A protein surface that mixes an exposed β-strand, nonpolar helical side chains and acidic groups poses several chemical problems at once. A binder must satisfy backbone hydrogen bonds, cover greasy surface and accommodate charge, all from the same few loops. Here the surface belongs to a type II toxin-antitoxin system toxin of the RelE/ParE family, from Cytophagales, and the binder is a nanobody of 124 residues. All structures, and all judgments of whether a change helps or harms binding, are computed rather than measured.

The target sequence is: MTDIYFSQEAEQQLEEIVNYLSENWSEQVKINFLALLADKLQLIVQMPEMYRRSEKREGLRECVLNRQTVLYYKTTPDSIEVVALLSARRGPDE

The starting nanobody is: QVQLVESGGGLVQAGGSLRLSCAASGRTFSIREMGWFRQAPGKEREFVAAISIRVGMTYYADSVKGRFTISRDNAKNTVYLQMNSLKPEDTAVYYCAAASRLLYRGSPSSYDYWGQGTQVTVSS

In silico complex, binder last:
Amino acid sequence: MTDIYFSQEAEQQLEEIVNYLSENWSEQVKINFLALLADKLQLIVQMPEMYRRSEKREGLRECVLNRQTVLYYKTTPDSIEVVALLSARRGPDE
Amino acid sequence: QVQLVESGGGLVQAGGSLRLSCAASGRTFSIREMGWFRQAPGKEREFVAAISIRVGMTYYADSVKGRFTISRDNAKNTVYLQMNSLKPEDTAVYYCAAASRLLYRGSPSSYDYWGQGTQVTVSS
Repeated sequence: MTDIYFSQEAEQQLEEIVNYLSENWSEQVKINFLALLADKLQLIVQMPEMYRRSEKREGLRECVLNRQTVLYYKTTPDSIEVVALLSARRGPDE
Repeated sequence: QVQLVESGGGLVQAGGSLRLSCAASGRTFSIREMGWFRQAPGKEREFVAAISIRVGMTYYADSVKGRFTISRDNAKNTVYLQMNSLKPEDTAVYYCAAASRLLYRGSPSSYDYWGQGTQVTVSS
């Protein structure tokens, strides 16, 4: 089985997102986001190359979680690393 | 540097429920993930459930989804496994494990600390 682990930066970004959702929206919105994230991670484990390569971040693939957040990851022979979770920006510098 | 102590195991009839607890002590601020594994006689240790300590994201093995619920009490450095609708196939030694990095469905080798295990026996 392929393991997924988070970089230190990605973990920090996830904590920030989760805190923002619970503080500014609701606990239920946080729960829904985490369920969505888990669903996407399961798909990535099953098909590590299903999501497109990032144009902006060489060597990474990008998985759009929702309108607000993009997950960036890379694959190695033994594992998958979530490198970042960043805002899905509307502007050209995303 | 981290010690894990499981409790709550025992004998229960099929269809019943148990709640396992795992209390962490020592340098617990470094723990990012806690989970449960189980091992039946003659079988490999298998993943059951895990929770990210800081975020609260949960994962379950397919065999237990909908029946087991993992939760945490960060003030007590404790995670719980609520096991409902137990089946004889759930009979095993249940081990608590912890990792110093955030994981999704980590293999046993990804976990740094282990408890001694607690026996769960489900009779027909």

Residues are numbered sequentially along each chain, not by an antibody scheme. In the starting model, the binder's CDR3 runs alongside the target's strand, with backbone hydrogen bonds from Leu102 to target Phe6 and from Tyr104 to target Ile4. In CDR2, Val55 and Met57 lie against the target's helices, while Arg54 forms a salt bridge with target Glu15. Arg32 of CDR1 pairs with target Glu11. Each step makes one replacement in the incumbent, the best design so far.

Introduced into the starting design, S107N produces no net change in predicted binding. Ser107, in CDR3, hydrogen-bonds to target Asp3 through both its backbone and its side chain. Asparagine keeps these bonds and adds some packing against the aspartate. Either small polar residue appears to serve, and the serine stays.

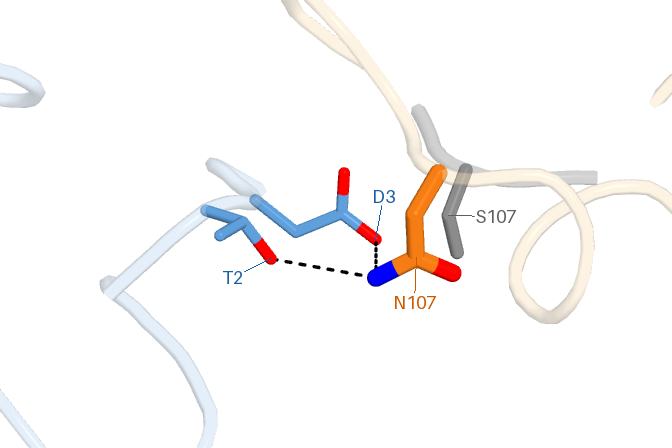
The S107N replacement near target Thr2 and Asp3, with the old side chain in gray, the new one in orange and the target's residues in blue. Each close-up shows one of several predicted models, with close polar atoms joined by dashes; the text follows the consensus of the predictions, so the two can differ.

With R54Y, the binder is predicted to grip the target less well. Tyrosine still touches target Glu15, but a neutral ring cannot reproduce the arginine's salt bridge, and the binder's neighboring Val55 also loses touch with that glutamate. The missing charge pair is a likely cause, and Arg54 is retained.

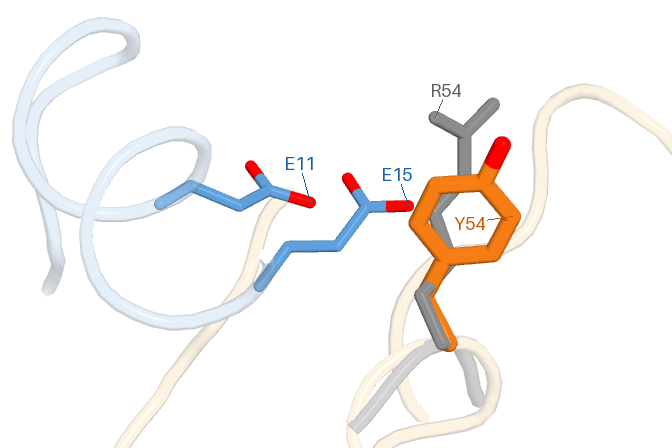
The R54Y replacement, with target Glu11 and Glu15.

After Y104F, the binder is expected to show a gain in affinity. Both rings at this CDR3 position sit among target Ile4, Ala38, Leu41, Gln42 and Val45, between strand and helix, and both keep the backbone bond to Ile4. The contacts therefore do not explain the gain, although a largely nonpolar pocket may slightly prefer a ring with no hydroxyl to desolvate. The Phe104 design becomes the incumbent.

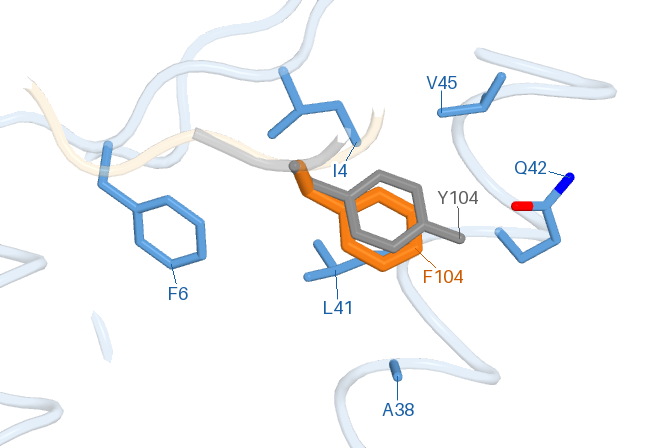
The Y104F replacement among target Ile4, Phe6, Ala38, Leu41, Gln42 and Val45.

The predicted affinity conferred by V55I roughly equals that of the incumbent. Isoleucine meets the same helical residues as valine, target Leu14, Glu15 and Leu34, while the binder's Met57 slips away from target Phe6. The extra methylene finds no new partner, and the replacement is not adopted.

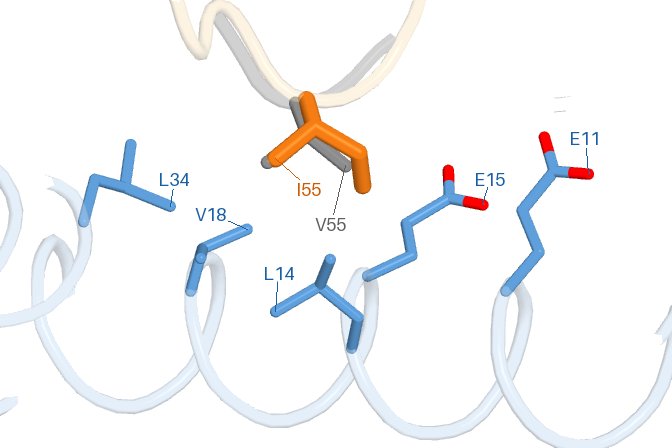
The V55I replacement, with target Glu11, Leu14, Glu15, Val18 and Leu34.

In the model, M57Y makes the nanobody bind far worse. Methionine reaches from CDR2 to target Phe6, Leu37, Ala38 and Leu41. Tyrosine keeps only Ala38 of these and leans toward Leu34. The disturbance spreads to CDR3, where Phe104 loses target Gln42 and Val45, and Ser110 no longer rests on target Tyr5. A rigid ring probably cannot fit where the flexible thioether chain does, so Met57 stays.

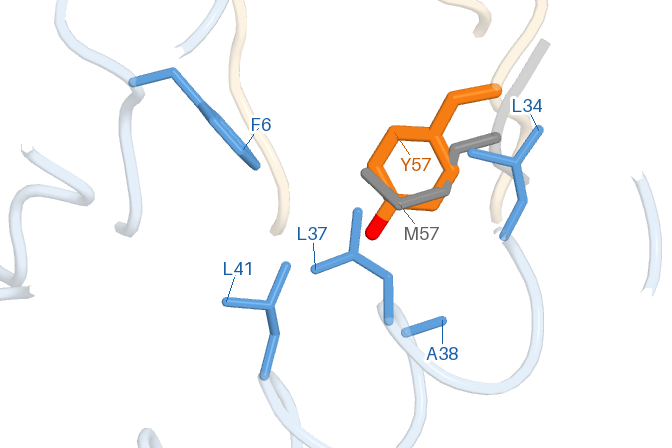
The M57Y replacement, with target Phe6, Leu34, Leu37, Ala38 and Leu41.

For G106H, the predicted binding outlook is strongly negative. Gly106 in CDR3 only grazes target Asp3, and histidine finds no stable partner at all. The binder's Arg105 comes against Asp3, but Ser107 loses its backbone bond to that residue, Ser110 its hydrogen bond to target Tyr5, and Met57 its contact with target Leu37. These scattered changes suggest that histidine shifts the loop while offering nothing in return. Glycine is kept.

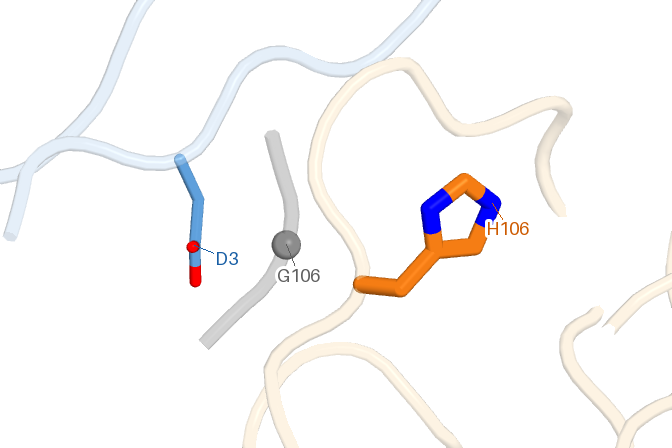
The G106H replacement near target Asp3.

Introduced into the incumbent, L102M produces a gain in computed binding. This CDR3 residue keeps its backbone bond to target Phe6 and its side-chain contacts with Phe6 and Glu11, and it now extends to target Leu14 as well. Methionine is longer than leucine and unbranched, which plausibly lets it cover more nonpolar surface without disturbing the strand pairing. Met102 is carried forward with Phe104.

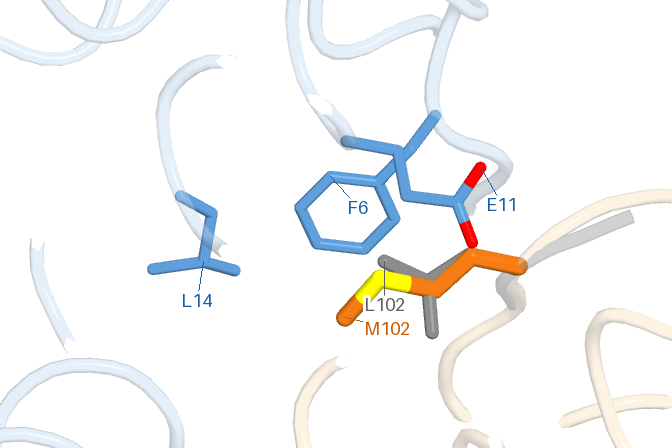
The L102M replacement, with target Phe6, Glu11 and Leu14.

With M57I, the modelled grip on the target weakens. Isoleucine gives up target Phe6, Leu37 and Leu41 and touches only Leu34. Elsewhere, the binder's Arg54 loses its packing against target Glu15, and framework Arg72 moves away from the like charge of target Lys30. Since isoleucine is thoroughly hydrophobic, this result and the tyrosine result together suggest that the position depends on reach and flexibility. Methionine remains.

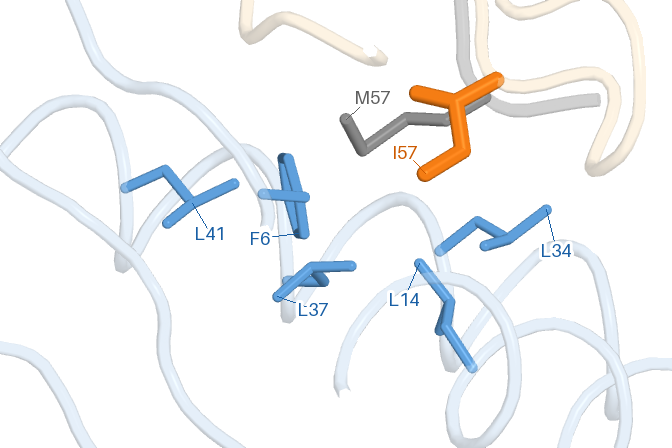
The M57I replacement, with target Phe6, Leu14, Leu34, Leu37 and Leu41.

After R105S, the binder shows a predicted gain in affinity. The arginine, in CDR3, lies against target Met1 and Val45, nonpolar residues that offer its charge no partner. Serine instead sits against target Asp3 and hydrogen-bonds to it. The binder's Ser107 gives up its own bonds to Asp3, Val55 loses target Val18, and Met57 gains target Ala38. The benefit may come from trading a long, poorly matched side chain for a short, well-placed hydrogen-bond donor. Ser105 joins the incumbent.

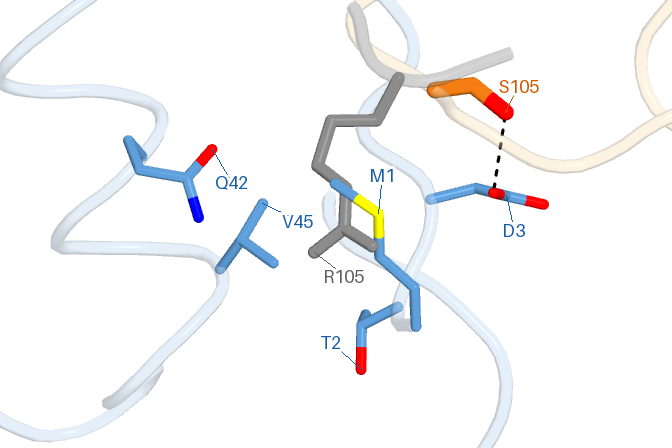
The R105S replacement, with target Met1, Thr2, Asp3, Gln42 and Val45.

The computed affinity conferred by F104R trails that of the incumbent. Arginine preserves the backbone bond and the side-chain contact with target Ile4, but abandons Ala38, Leu41, Gln42 and Val45 on the helix. A slender chain ending in a charge seems a poor substitute for a ring in this pocket, and it is discarded.

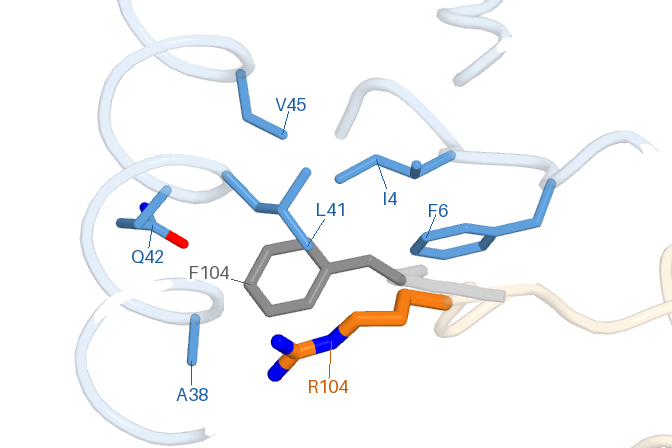
The F104R replacement among target Ile4, Phe6, Ala38, Leu41, Gln42 and Val45.

The reversion F104Y is predicted to make the binder bind no differently. Tyrosine retains the backbone bond and all of the pocket contacts except target Ala38. This tempers the earlier comparison of the two rings: phenylalanine's advantage does not reappear alongside Met102 and Ser105, so any penalty for the hydroxyl is probably small or dependent on context. Phe104 stays.

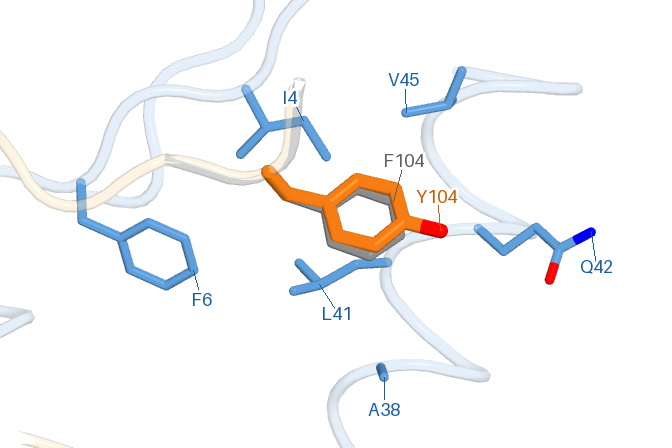
The F104Y replacement among target Ile4, Phe6, Ala38, Leu41, Gln42 and Val45.

For L103F, the computed outlook is neutral. Adjacent side chains in a strand point in opposite directions, and this CDR3 residue faces target Tyr5 rather than the helices. Leucine and phenylalanine both rest against that ring and reach nothing else. Aromatic character brings no evident benefit, so leucine is kept.

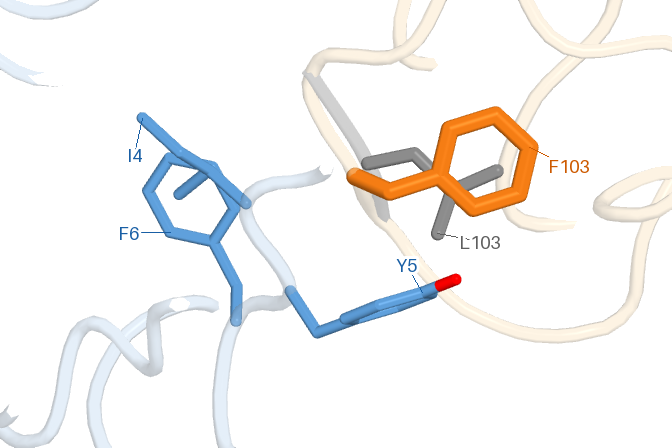
The L103F replacement beside target Ile4, Tyr5 and Phe6.

Introduced into the incumbent, V55A leaves predicted binding essentially unchanged. Alanine still touches target Leu14 but falls short of Glu15, and the binder's Arg72 moves away from target Lys30. Either the lost contact is worth little or reduced repulsion offsets it. Valine remains.

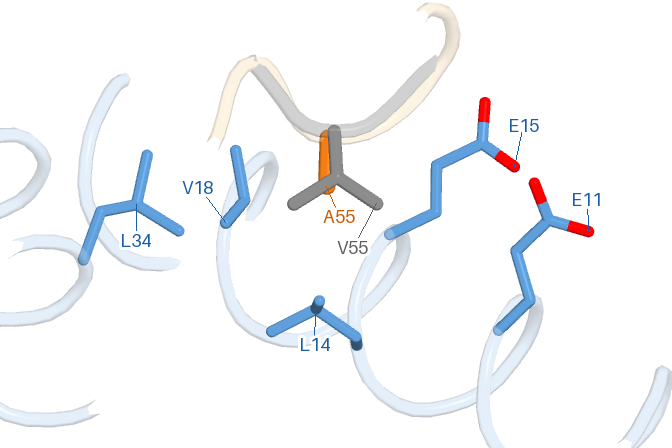
The V55A replacement, with target Glu11, Leu14, Glu15, Val18 and Leu34.

With S110R, the binder is expected to grip the target about as well as before. Ser110, in CDR3, hydrogen-bonds to target Asp3 and Tyr5. Arginine lies against both and exchanges those bonds for a salt bridge to Asp3. The charge pair may do no more than repay the cost of desolvating and ordering a long side chain, and it is not adopted.

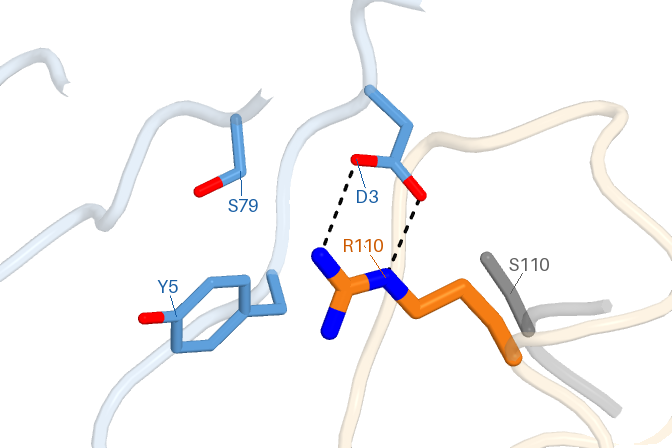
The S110R replacement, with target Asp3, Tyr5 and Ser79.

After G106R, the binder shows predicted parity with the incumbent. Glycine merely brushes target Met1 and Asp3, whereas arginine lies along Met1 and hydrogen-bonds to target Gln42. The position can evidently hold a large side chain, so bulk alone is unlikely to explain the histidine result. Arginine's flexibility may matter, as may the neighboring residue, now Ser105. With no net gain, Gly106 stays.

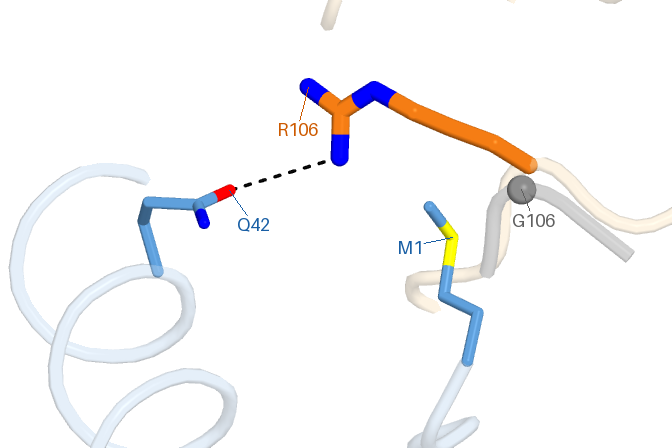
The G106R replacement, with target Met1 and Gln42.

The modelled affinity conferred by V55I, now tried with Met102 and Ser105 present, again matches that of the incumbent. Isoleucine adds target Glu11 and Leu34 to the valine's contacts with Leu14 and Glu15. As alanine, valine and isoleucine all fare alike, packing here appears to contribute little, and valine is retained.

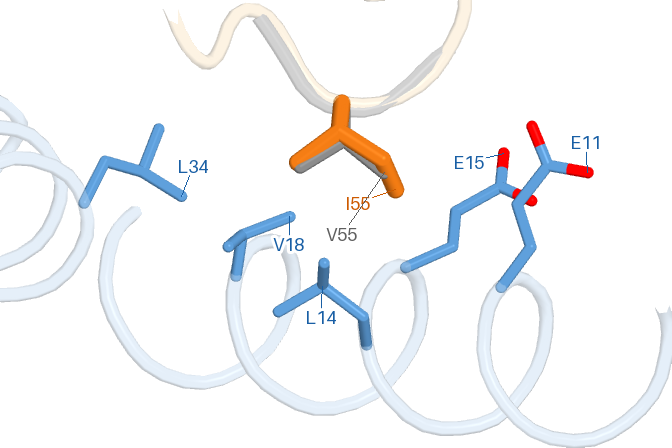
The V55I replacement in the later incumbent, with target Glu11, Leu14, Glu15, Val18 and Leu34.

By computation, F104V makes the nanobody bind worse. The backbone bond to target Ile4 survives, but the side-chain contacts with Ile4, Ala38, Leu41, Gln42 and Val45 all disappear. The binder's Arg72 also leaves target Lys30, which does not make up the loss. Valine is nonpolar and well suited to a strand, yet apparently too short to fill the pocket. Phenylalanine is kept.

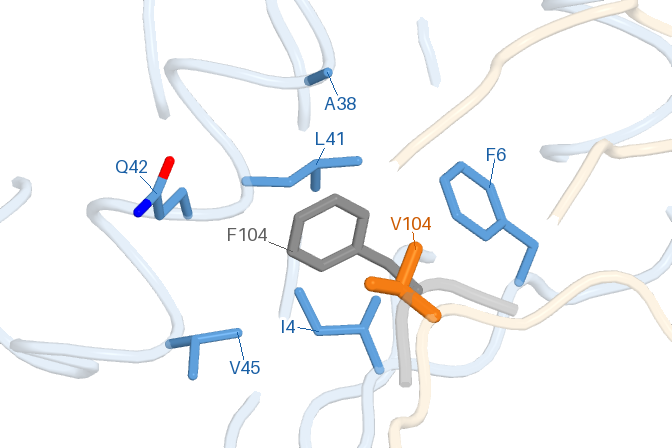
The F104V replacement among target Ile4, Phe6, Ala38, Leu41, Gln42 and Val45.

For S110A, the predicted outlook is neutral. Removing the hydroxyl eliminates the hydrogen bonds to target Asp3 and Tyr5 and leaves only glancing contact. However, the binder's Ser107 regains a hydrogen bond to Asp3, which suggests that nearby donors can stand in for one another. Ser110 stays.

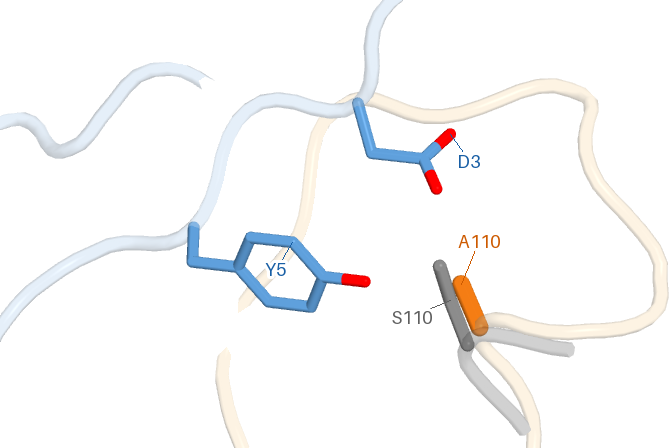
The S110A replacement, with target Asp3 and Tyr5.

The best design overall carries Y104F, L102M and R105S, all in CDR3. It is predicted to bind far better than the starting nanobody, and its interface is modelled with confidence.

Its sequence is: QVQLVESGGGLVQAGGSLRLSCAASGRTFSIREMGWFRQAPGKEREFVAAISIRVGMTYYADSVKGRFTISRDNAKNTVYLQMNSLKPEDTAVYYCAAASRMLFSGSPSSYDYWGQGTQVTVSS

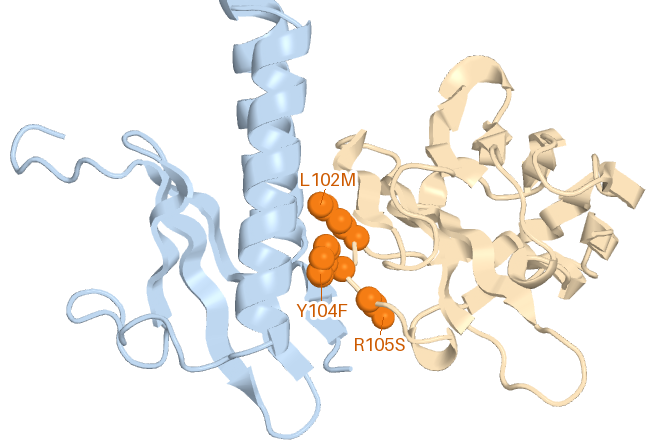
The final complex, with the target in pale blue, the binder in pale orange and the side chains that differ from the start as orange spheres.

For this target, the predictions favor a CDR3 that pairs with the strand at target Ile4 and Phe6 and presents nonpolar side chains to the adjoining helices. Binder position 104 wants an aromatic ring, with phenylalanine at least as good as tyrosine, while a short or charged side chain leaves the pocket poorly filled. Methionine is preferred at 102, where it reaches target Leu14, and at 57, where it meets target Leu37, Ala38 and Leu41. A ring or a β-branched residue at 57 is best avoided.

Around this core, the predictions favor serine over arginine at binder position 105, next to target Asp3. They also favor arginine over tyrosine at 54, near target Glu15, although that salt bridge is absent from the final model. The binder's Arg32 keeps its salt bridge to target Glu11, but its value is untested. Histidine is to be avoided at 106, where glycine or arginine serves. Binder positions 55, 103, 107 and 110 tolerate the replacements tried, and added contacts there bring no predicted gain in affinity.